Biochemist: An arginine flanked by two aspartates marks a strand of our target, the cell division inhibitor SepF from Actinomadura.

The target sequence is: MVKSLRPQNYNEVLYVGHFFRKGVPVLMDLTDLTDGDAKRLVDFATGLVFGRGGALDRVDRKLFLLQP

The starting nanobody is: EVQLLESGGGLVQPGGSLRLSCAASGFTLRDSSMSWVRQAPGKGPEWVSGIIRGSGYTYYADSVKGRFTISRDNSKNTLYLQMNSLRAEDTAVYYCAKTQNRIYGPPYAYRGQGTLVTVSS

The predicted pose of the binder on its target:
């Protein structure tokens, strides 16, 4: 099962981390964000994935798949 | 080296079904996350569906959820998109795409030439 989340800020991206750390793939939907805000959240997600050996795939302009 | 060849497109009536195929070569399909992307006339590309490397978990855009099913046959190194309950707004050129494990740059490194799906009464 892939969890779809639409985080708007750093506090909400913690839920992305929560599911990711439980081994649940997360579809992170940033389409409502400005390019700058999206980049900041993507950089956070990159650090999370890198630290745990997972993968981060960009599936569309502002749509990202985190794979544990 | 990496090649993707889409097929199975055609003309279909609303409510109809089609199955698209994507023959992959130059890499093992199971080891890559794969997507279907479509581009309607005069519109930008729209991601449709994906399948996660290894596990094979599938996920869908809201616009196609419940109607489309992505799948793969690892023995044939082929990706499929079963499209049911087709609507006029599904009319587009459909591409299969290999995602790279990369965050920056284009969303896909490789895609095929596409196959045209026309849904028309």
């Amino acid at each position: 099962m892939v969890k779809s989340l639409r985080p708007q800020n750093y506090n909400e991206v913690l839920y992305v981390g929560h599911f990711f750390r439980k081994g649940v793939p997360v579809l992170m939907d940033l389409t409502d964000l400005t390019d700058g805000d999206a980049k900041r959240l993507v950089d956070f997600a990159t650090g999370l994935v890198f630290g745990r050996g997972g993968a981060l795939d960009r599936v569309d302009r502002k749509l990202f798949l985190l794979q544990p | 080296e990496v090649q993707l060849l889409e097929s199975g497109g055609g003309l279909v009536q609303p409510g109809g079904s089609l199955r698209l195929s994507c023959a992959a070569s130059g890499f093992t399909l199971r080891d890559s996350s794969m997507s279907w992307v479509r581009q309607a006339p005069g519109k930008g590309p729209e991601w449709v569906s994906g399948i996660i490397r290894g596990s094979g978990y599938t996920y869908y855009a809201d616009s196609v959820k419940g109607r489309f099913t992505i799948s793969r046959d690892n023995s044939k190194n082929t990706l499929y998109l079963q499209m049911n309950s087709l609507r006029a707004e599904d009319t587009a050129v459909y591409y299969c795409a290999k995602t790279q494990n990369r965050i920056y740059g284009p969303p896909y490194a490789y895609r095929g030439q596409g196959t045209l799906v026309t849904v028309s009464s």

How do they meet?

Structural biologist: The structures and binding changes here are all computed, not measured. Numbering is sequential along each chain. The binder's CDR3 lies along that strand, at target Asp57, Arg58 and Asp60, and reaches a neighbouring helix. CDR2 covers target Val2, Pro25, Leu27 and Leu65. Each round is compared with the parent sequence, the best design so far.

Biochemist: Is binding gained or reduced with Ser33Thr in CDR1?

Structural biologist: Neither; predicted binding is about unchanged. Both side chains carry a hydroxyl, and both hydrogen-bond to target Gln67. New bonds from binder Arg102 and Tyr108 to the target backbone bring no clear benefit, so serine stays.

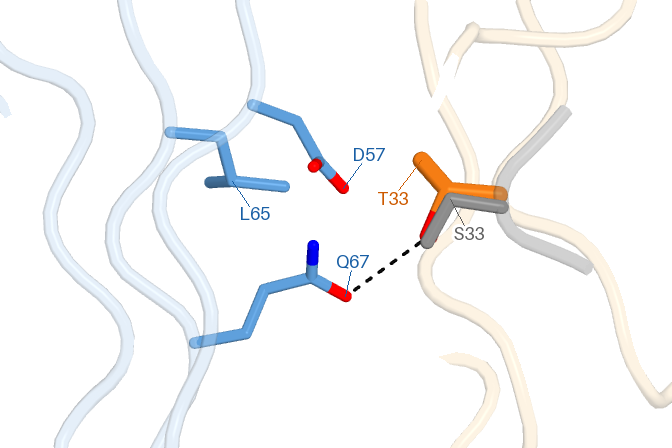
Ser33Thr beside target Asp57, Leu65 and Gln67, with the old side chain gray, the new one orange and target residues blue. Throughout, dashed lines are the polar contacts of just the one model drawn; the discussion ignores those that don't recur across predictions.

Biochemist: Is the Arg53Leu version a better binder than the parent sequence?

Structural biologist: No, they're predicted to be on par. This CDR2 arginine only grazes target Ala55, Asp57 and Gln67, so there seems little to lose. Leucine has no reliably modelled position, and arginine stays.

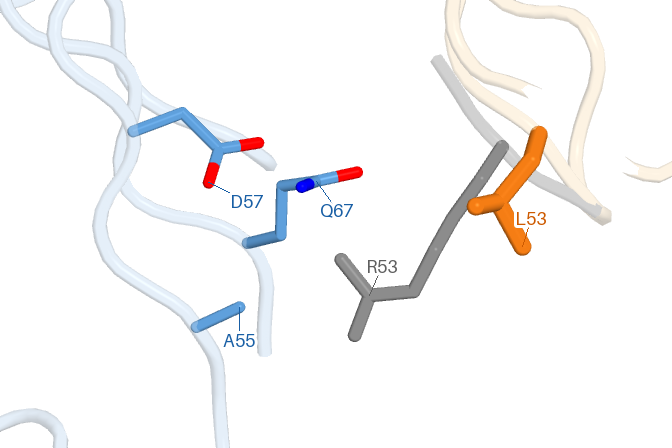
Arg53Leu with target Ala55, Asp57 and Gln67.

Biochemist: How would binding shift with Tyr104His in CDR3?

Structural biologist: It is not expected to shift much. Tyrosine hydrogen-bonds to Asp43 on the target helix, whereas histidine merely brushes target Arg58. Binder Ile103 also leaves target Thr46. The contacts don't explain why these losses are tolerated. Tyrosine stays.

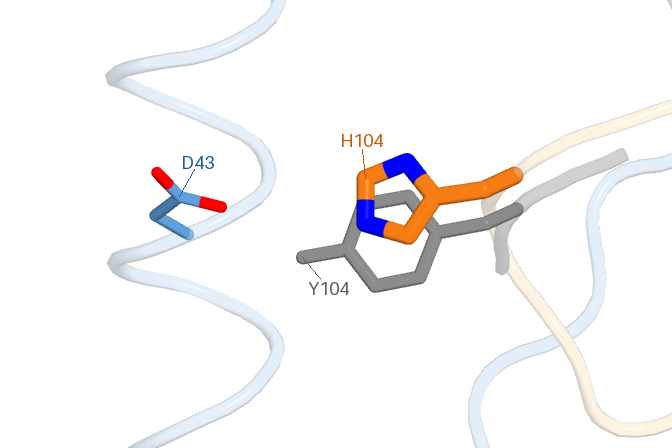
Tyr104His with target Asp43.

Biochemist: Does Arg102Gly, also in CDR3, improve or worsen binding?

Structural biologist: It improves predicted binding and joins the parent sequence. Arginine hardly meets target Arg58, while glycine's backbone hydrogen-bonds to target Asp57 and the Arg58 backbone. Binder Ile103 trades target Thr46 for Phe64, and binder Tyr108 packs against and bonds to target Asp60, although binder Trp47 and Tyr104 lose hydrogen bonds. Removing a long, positive side chain near the target's arginine may let the loop settle.

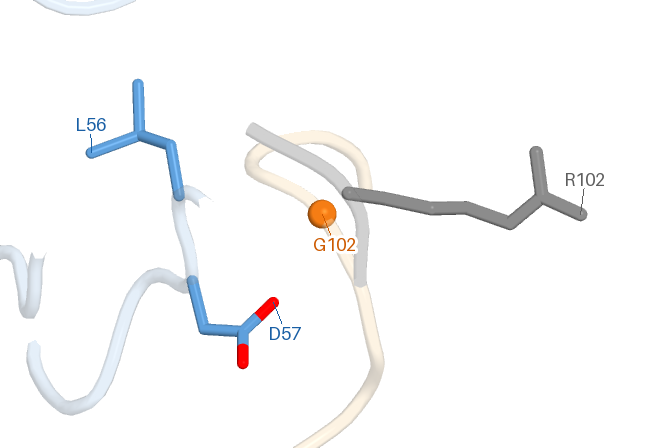
Arg102Gly with target Leu56 and Asp57.

Biochemist: Is binding gained or reduced with Ser33His?

Structural biologist: Reduced, in the prediction, so serine stays. Serine now only skims target Gln67, while histidine bonds to it and rests on target Leu65. Binder Tyr59 and Thr99 gain packing on target Val59, and binder Tyr57 loses target Met1. These contacts don't readily explain the decline.

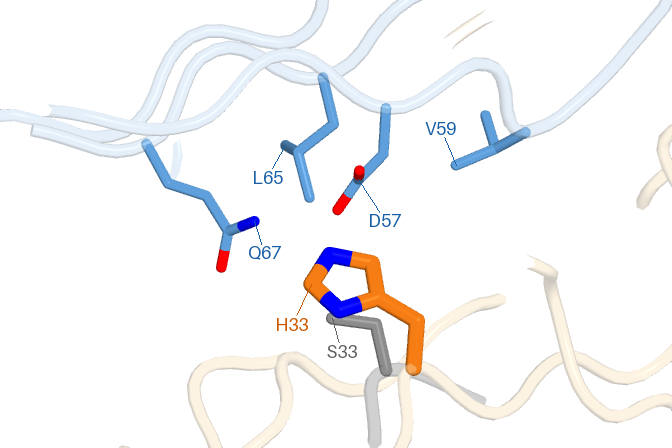
Ser33His with target Asp57, Val59, Leu65 and Gln67.

Biochemist: Does Gly102Lys make a better binder than the parent sequence?

Structural biologist: No, it's predicted to be poorer. Glycine's backbone bonds to target Asp57 and Arg58 give way to glancing contact. Binder Ile103 slips from target Phe64 back to Thr46, and binder Tyr108 releases target Asp60. A long, positive side chain again seems unsuitable, and glycine stays.

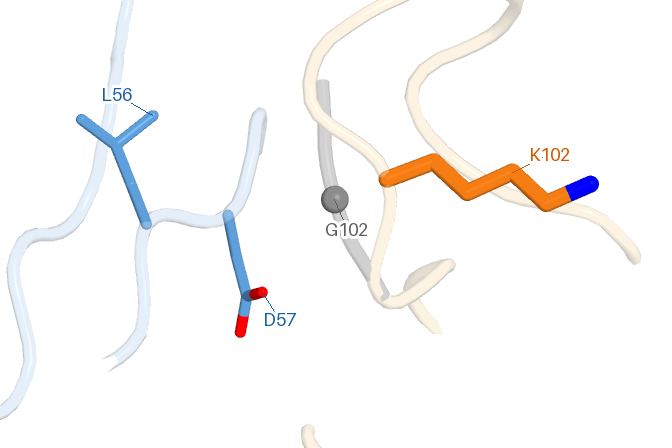
Gly102Lys with target Leu56 and Asp57.

Biochemist: How would binding shift if CDR2 took on Tyr57Val?

Structural biologist: Predicted binding hardly moves. Tyrosine covers target Met1, Val2 and Pro25, while the smaller valine keeps only Met1. The ring's extra reach apparently adds little, but the parent sequence stands.

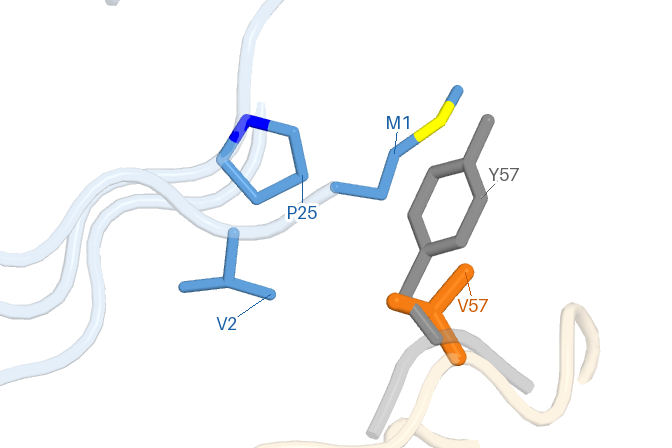
Tyr57Val with target Met1, Val2 and Pro25.

Biochemist: Can you tell me whether Ile52Gln improves or worsens binding?

Structural biologist: It greatly worsens predicted binding. This CDR2 isoleucine nestles against target Val2, Pro25, Leu65 and Gln67, whereas glutamine cannot be placed with confidence. A polar amide probably suits this largely hydrophobic patch poorly. Isoleucine stays.

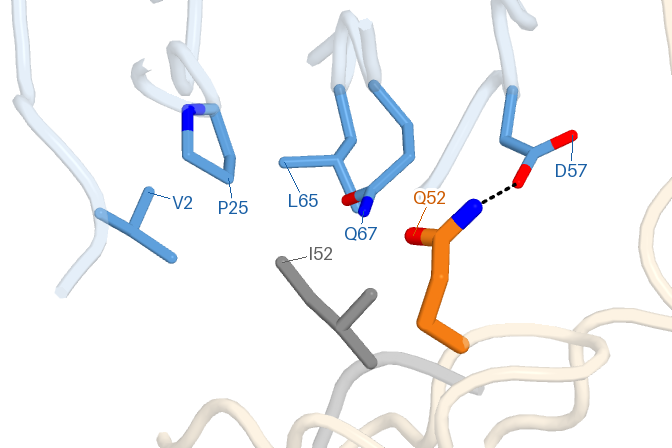
Ile52Gln with target Val2, Pro25, Leu65 and Gln67.

Biochemist: Is binding gained or reduced with Ile103Pro in CDR3?

Structural biologist: Gained, by prediction, and proline is carried forward. It keeps isoleucine's packing against target Leu56 and Phe64 and adds Val42 on the helix. Binder Thr99 settles against target Asp57, and binder Tyr104 regains its bond to target Asp43. The compact ring may fit between helix and sheet while steadying the loop.

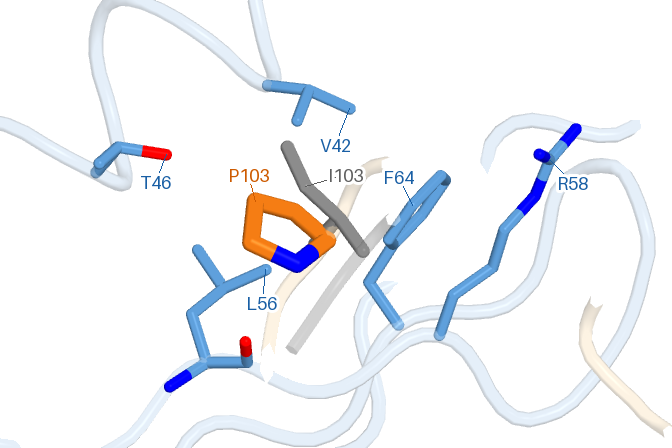
Ile103Pro with target Val42, Thr46, Leu56 and Phe64.

Biochemist: On this parent sequence, does Ser33His make a better binder?

Structural biologist: No, it's modelled as poorer. Serine's hydrogen bond to target Gln67 is exchanged for packing on target Leu65, and binder Thr99 loses target Asp57. The new packing seemingly fails to repay those losses, so serine stays.

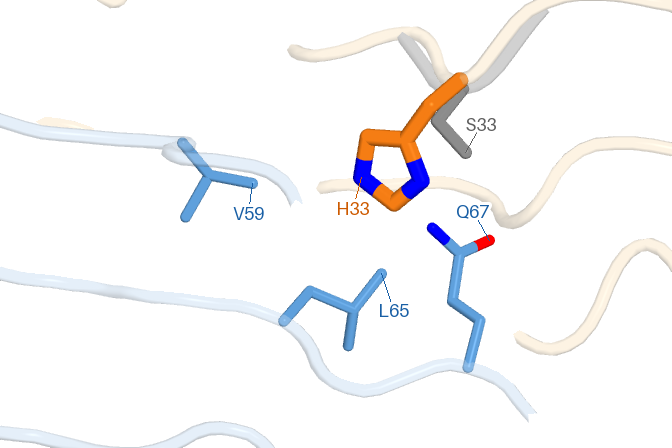
Ser33His with target Val59, Leu65 and Gln67.

Biochemist: How would binding shift with Tyr57Leu + Gly102Tyr + Pro107Glu?

Structural biologist: It is expected to weaken sharply, so none is kept. In the parent sequence, Tyr57 covers target Met1, Val2 and Pro25, Gly102 bonds to the target strand, and Pro107 lies against target Arg58 and Asp60. None of the replacements has a dependable position. Tyrosine might crowd CDR3, or glutamate repel target Asp60, but this round cannot separate the causes.

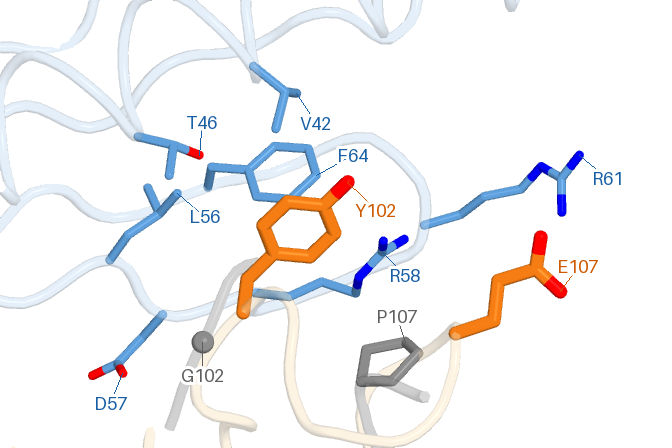
Gly102Tyr + Pro107Glu with target Leu56, Asp57, Arg58 and Arg61.

Biochemist: Does Pro103Phe improve or worsen binding?

Structural biologist: It worsens computed binding considerably. Phenylalanine keeps target Val42 and Phe64, trades Leu56 for Lys39, and bonds through its backbone to target Arg58. Binder Gly102 swaps its bonds to target Asp57 and Arg58 for pairing with Leu56, and binder Tyr57 loses target Met1. The bulky ring may displace the loop. Proline stays.

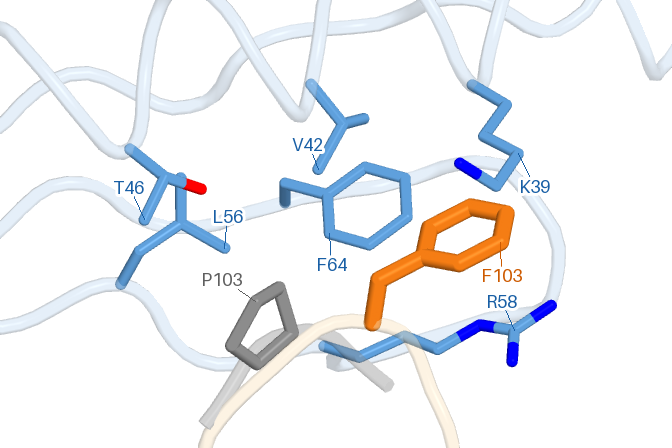
Pro103Phe with target Lys39, Val42, Leu56, Arg58 and Phe64.

Biochemist: Is binding gained or reduced with Ser33Thr + Thr99Ala + Gln100Ser?

Structural biologist: Reduced, as modelled, so the parent sequence stands. Binder position 33 still bonds to target Gln67, and position 100 makes only light contact either way. Alanine gives up Thr99's packing against target Asp57, a plausible cost, though that edit isn't isolated. Elsewhere, binder Arg53 gains packing on target Gln67 and binder Tyr57 loses target Met1.

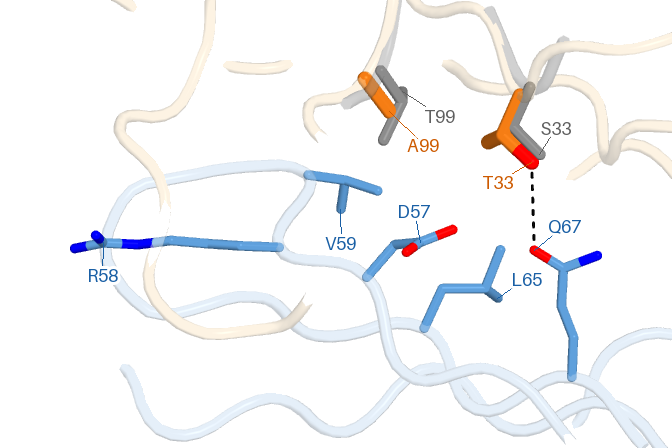
Ser33Thr + Thr99Ala with target Asp57, Arg58 and Gln67.

Biochemist: Is the Arg30Ser + Ser33His + Gly102Asp version a better binder than the parent sequence?

Structural biologist: Yes, it's predicted to be better, and all three edits are carried forward. Position 30 in CDR1 has no lasting target contact before or after. His33 trades serine's bond to target Gln67 for packing on target Val59 and Leu65. Asp102 pairs with the backbone of target Leu56, replacing glycine's bonds to Asp57 and Arg58. Binder Arg53 now packs against and bonds to target Gln67, and binder Thr99 bonds to target Asp57. Histidine alone is unfavorable, so the edits may cooperate, but none can take the credit individually.

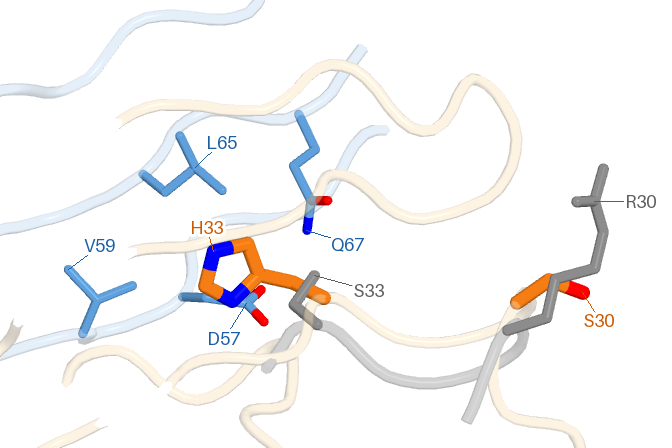
Ser33His + Arg30Ser with target Asp57, Val59, Leu65 and Gln67.

Biochemist: How would binding shift if this parent sequence took on Arg53Leu?

Structural biologist: It is predicted to weaken greatly, so arginine stays. Here it lies against target Gln67, bonds to it through its own backbone, and hydrogen-bonds to the backbone of target Pro68. Leucine scarcely reaches Gln67, and binder Thr99, Gln100 and Asp102 lose contacts along the target strand. An edit that is neutral in the starting design probably costs so much here because the arginine is engaged.

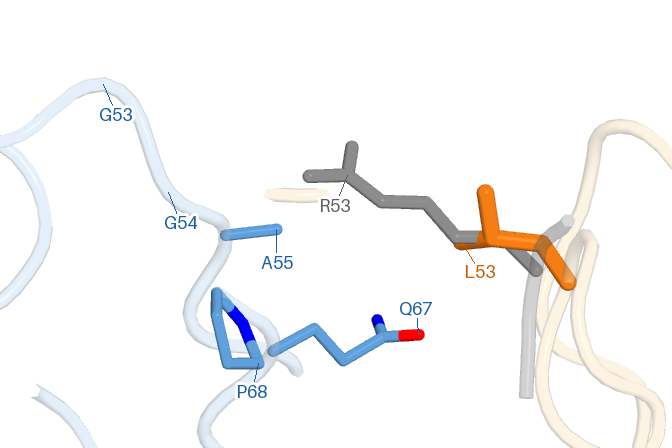
Arg53Leu with target Ala55, Gln67 and Pro68.

Biochemist: Can you tell me whether Pro103Tyr improves or worsens binding?

Structural biologist: It worsens predicted binding by a wide margin. Tyrosine keeps target Leu56 but abandons Val42 and Phe64 for Thr46 and Phe50. Binder Thr99 and Gln100 lose bonds to target Asp57, and binder Arg53 loses packing on target Gln67. Like phenylalanine, it seems too large for proline's niche, and proline stays.

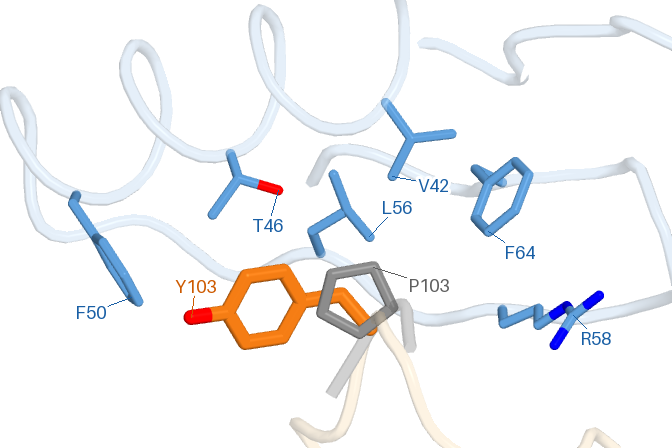
Pro103Tyr with target Val42, Thr46, Phe50, Leu56 and Phe64.

Biochemist: Which design ranks highest overall?

Structural biologist: The one carrying Arg30Ser + Ser33His + Arg102Asp + Ile103Pro, which is predicted to bind far better than the start.

Its sequence is: EVQLLESGGGLVQPGGSLRLSCAASGFTLSDSHMSWVRQAPGKGPEWVSGIIRGSGYTYYADSVKGRFTISRDNSKNTLYLQMNSLRAEDTAVYYCAKTQNDPYGPPYAYRGQGTLVTVSS

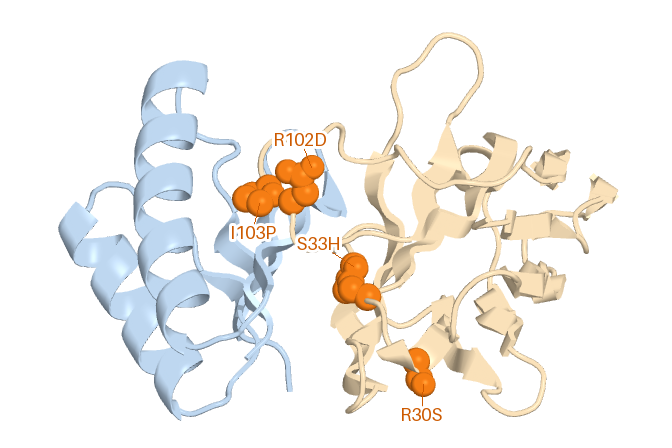
The whole final complex, with the target pale blue, the binder pale orange and side chains that differ from the start as orange spheres.

Biochemist: What does this target want from a binder?

Structural biologist: The predictions favor a CDR3 whose backbone hydrogen-bonds along target Leu56 to Arg58, with a compact proline at binder position 103 against target Val42, Leu56 and Phe64. At binder position 102 they favor glycine, or aspartate together with Ser30 and His33. In CDR2 they favor hydrophobic Ile52 on the patch around target Pro25 and Leu65, and Arg53 where it can engage target Gln67 and Pro68. Binder positions 57 and 104 look more forgiving, tolerating valine and histidine respectively. The binder choices they disfavor are aromatic rings at 103, long positive side chains at 102, glutamine at 52, leucine in place of an engaged Arg53, and histidine at 33 introduced alone.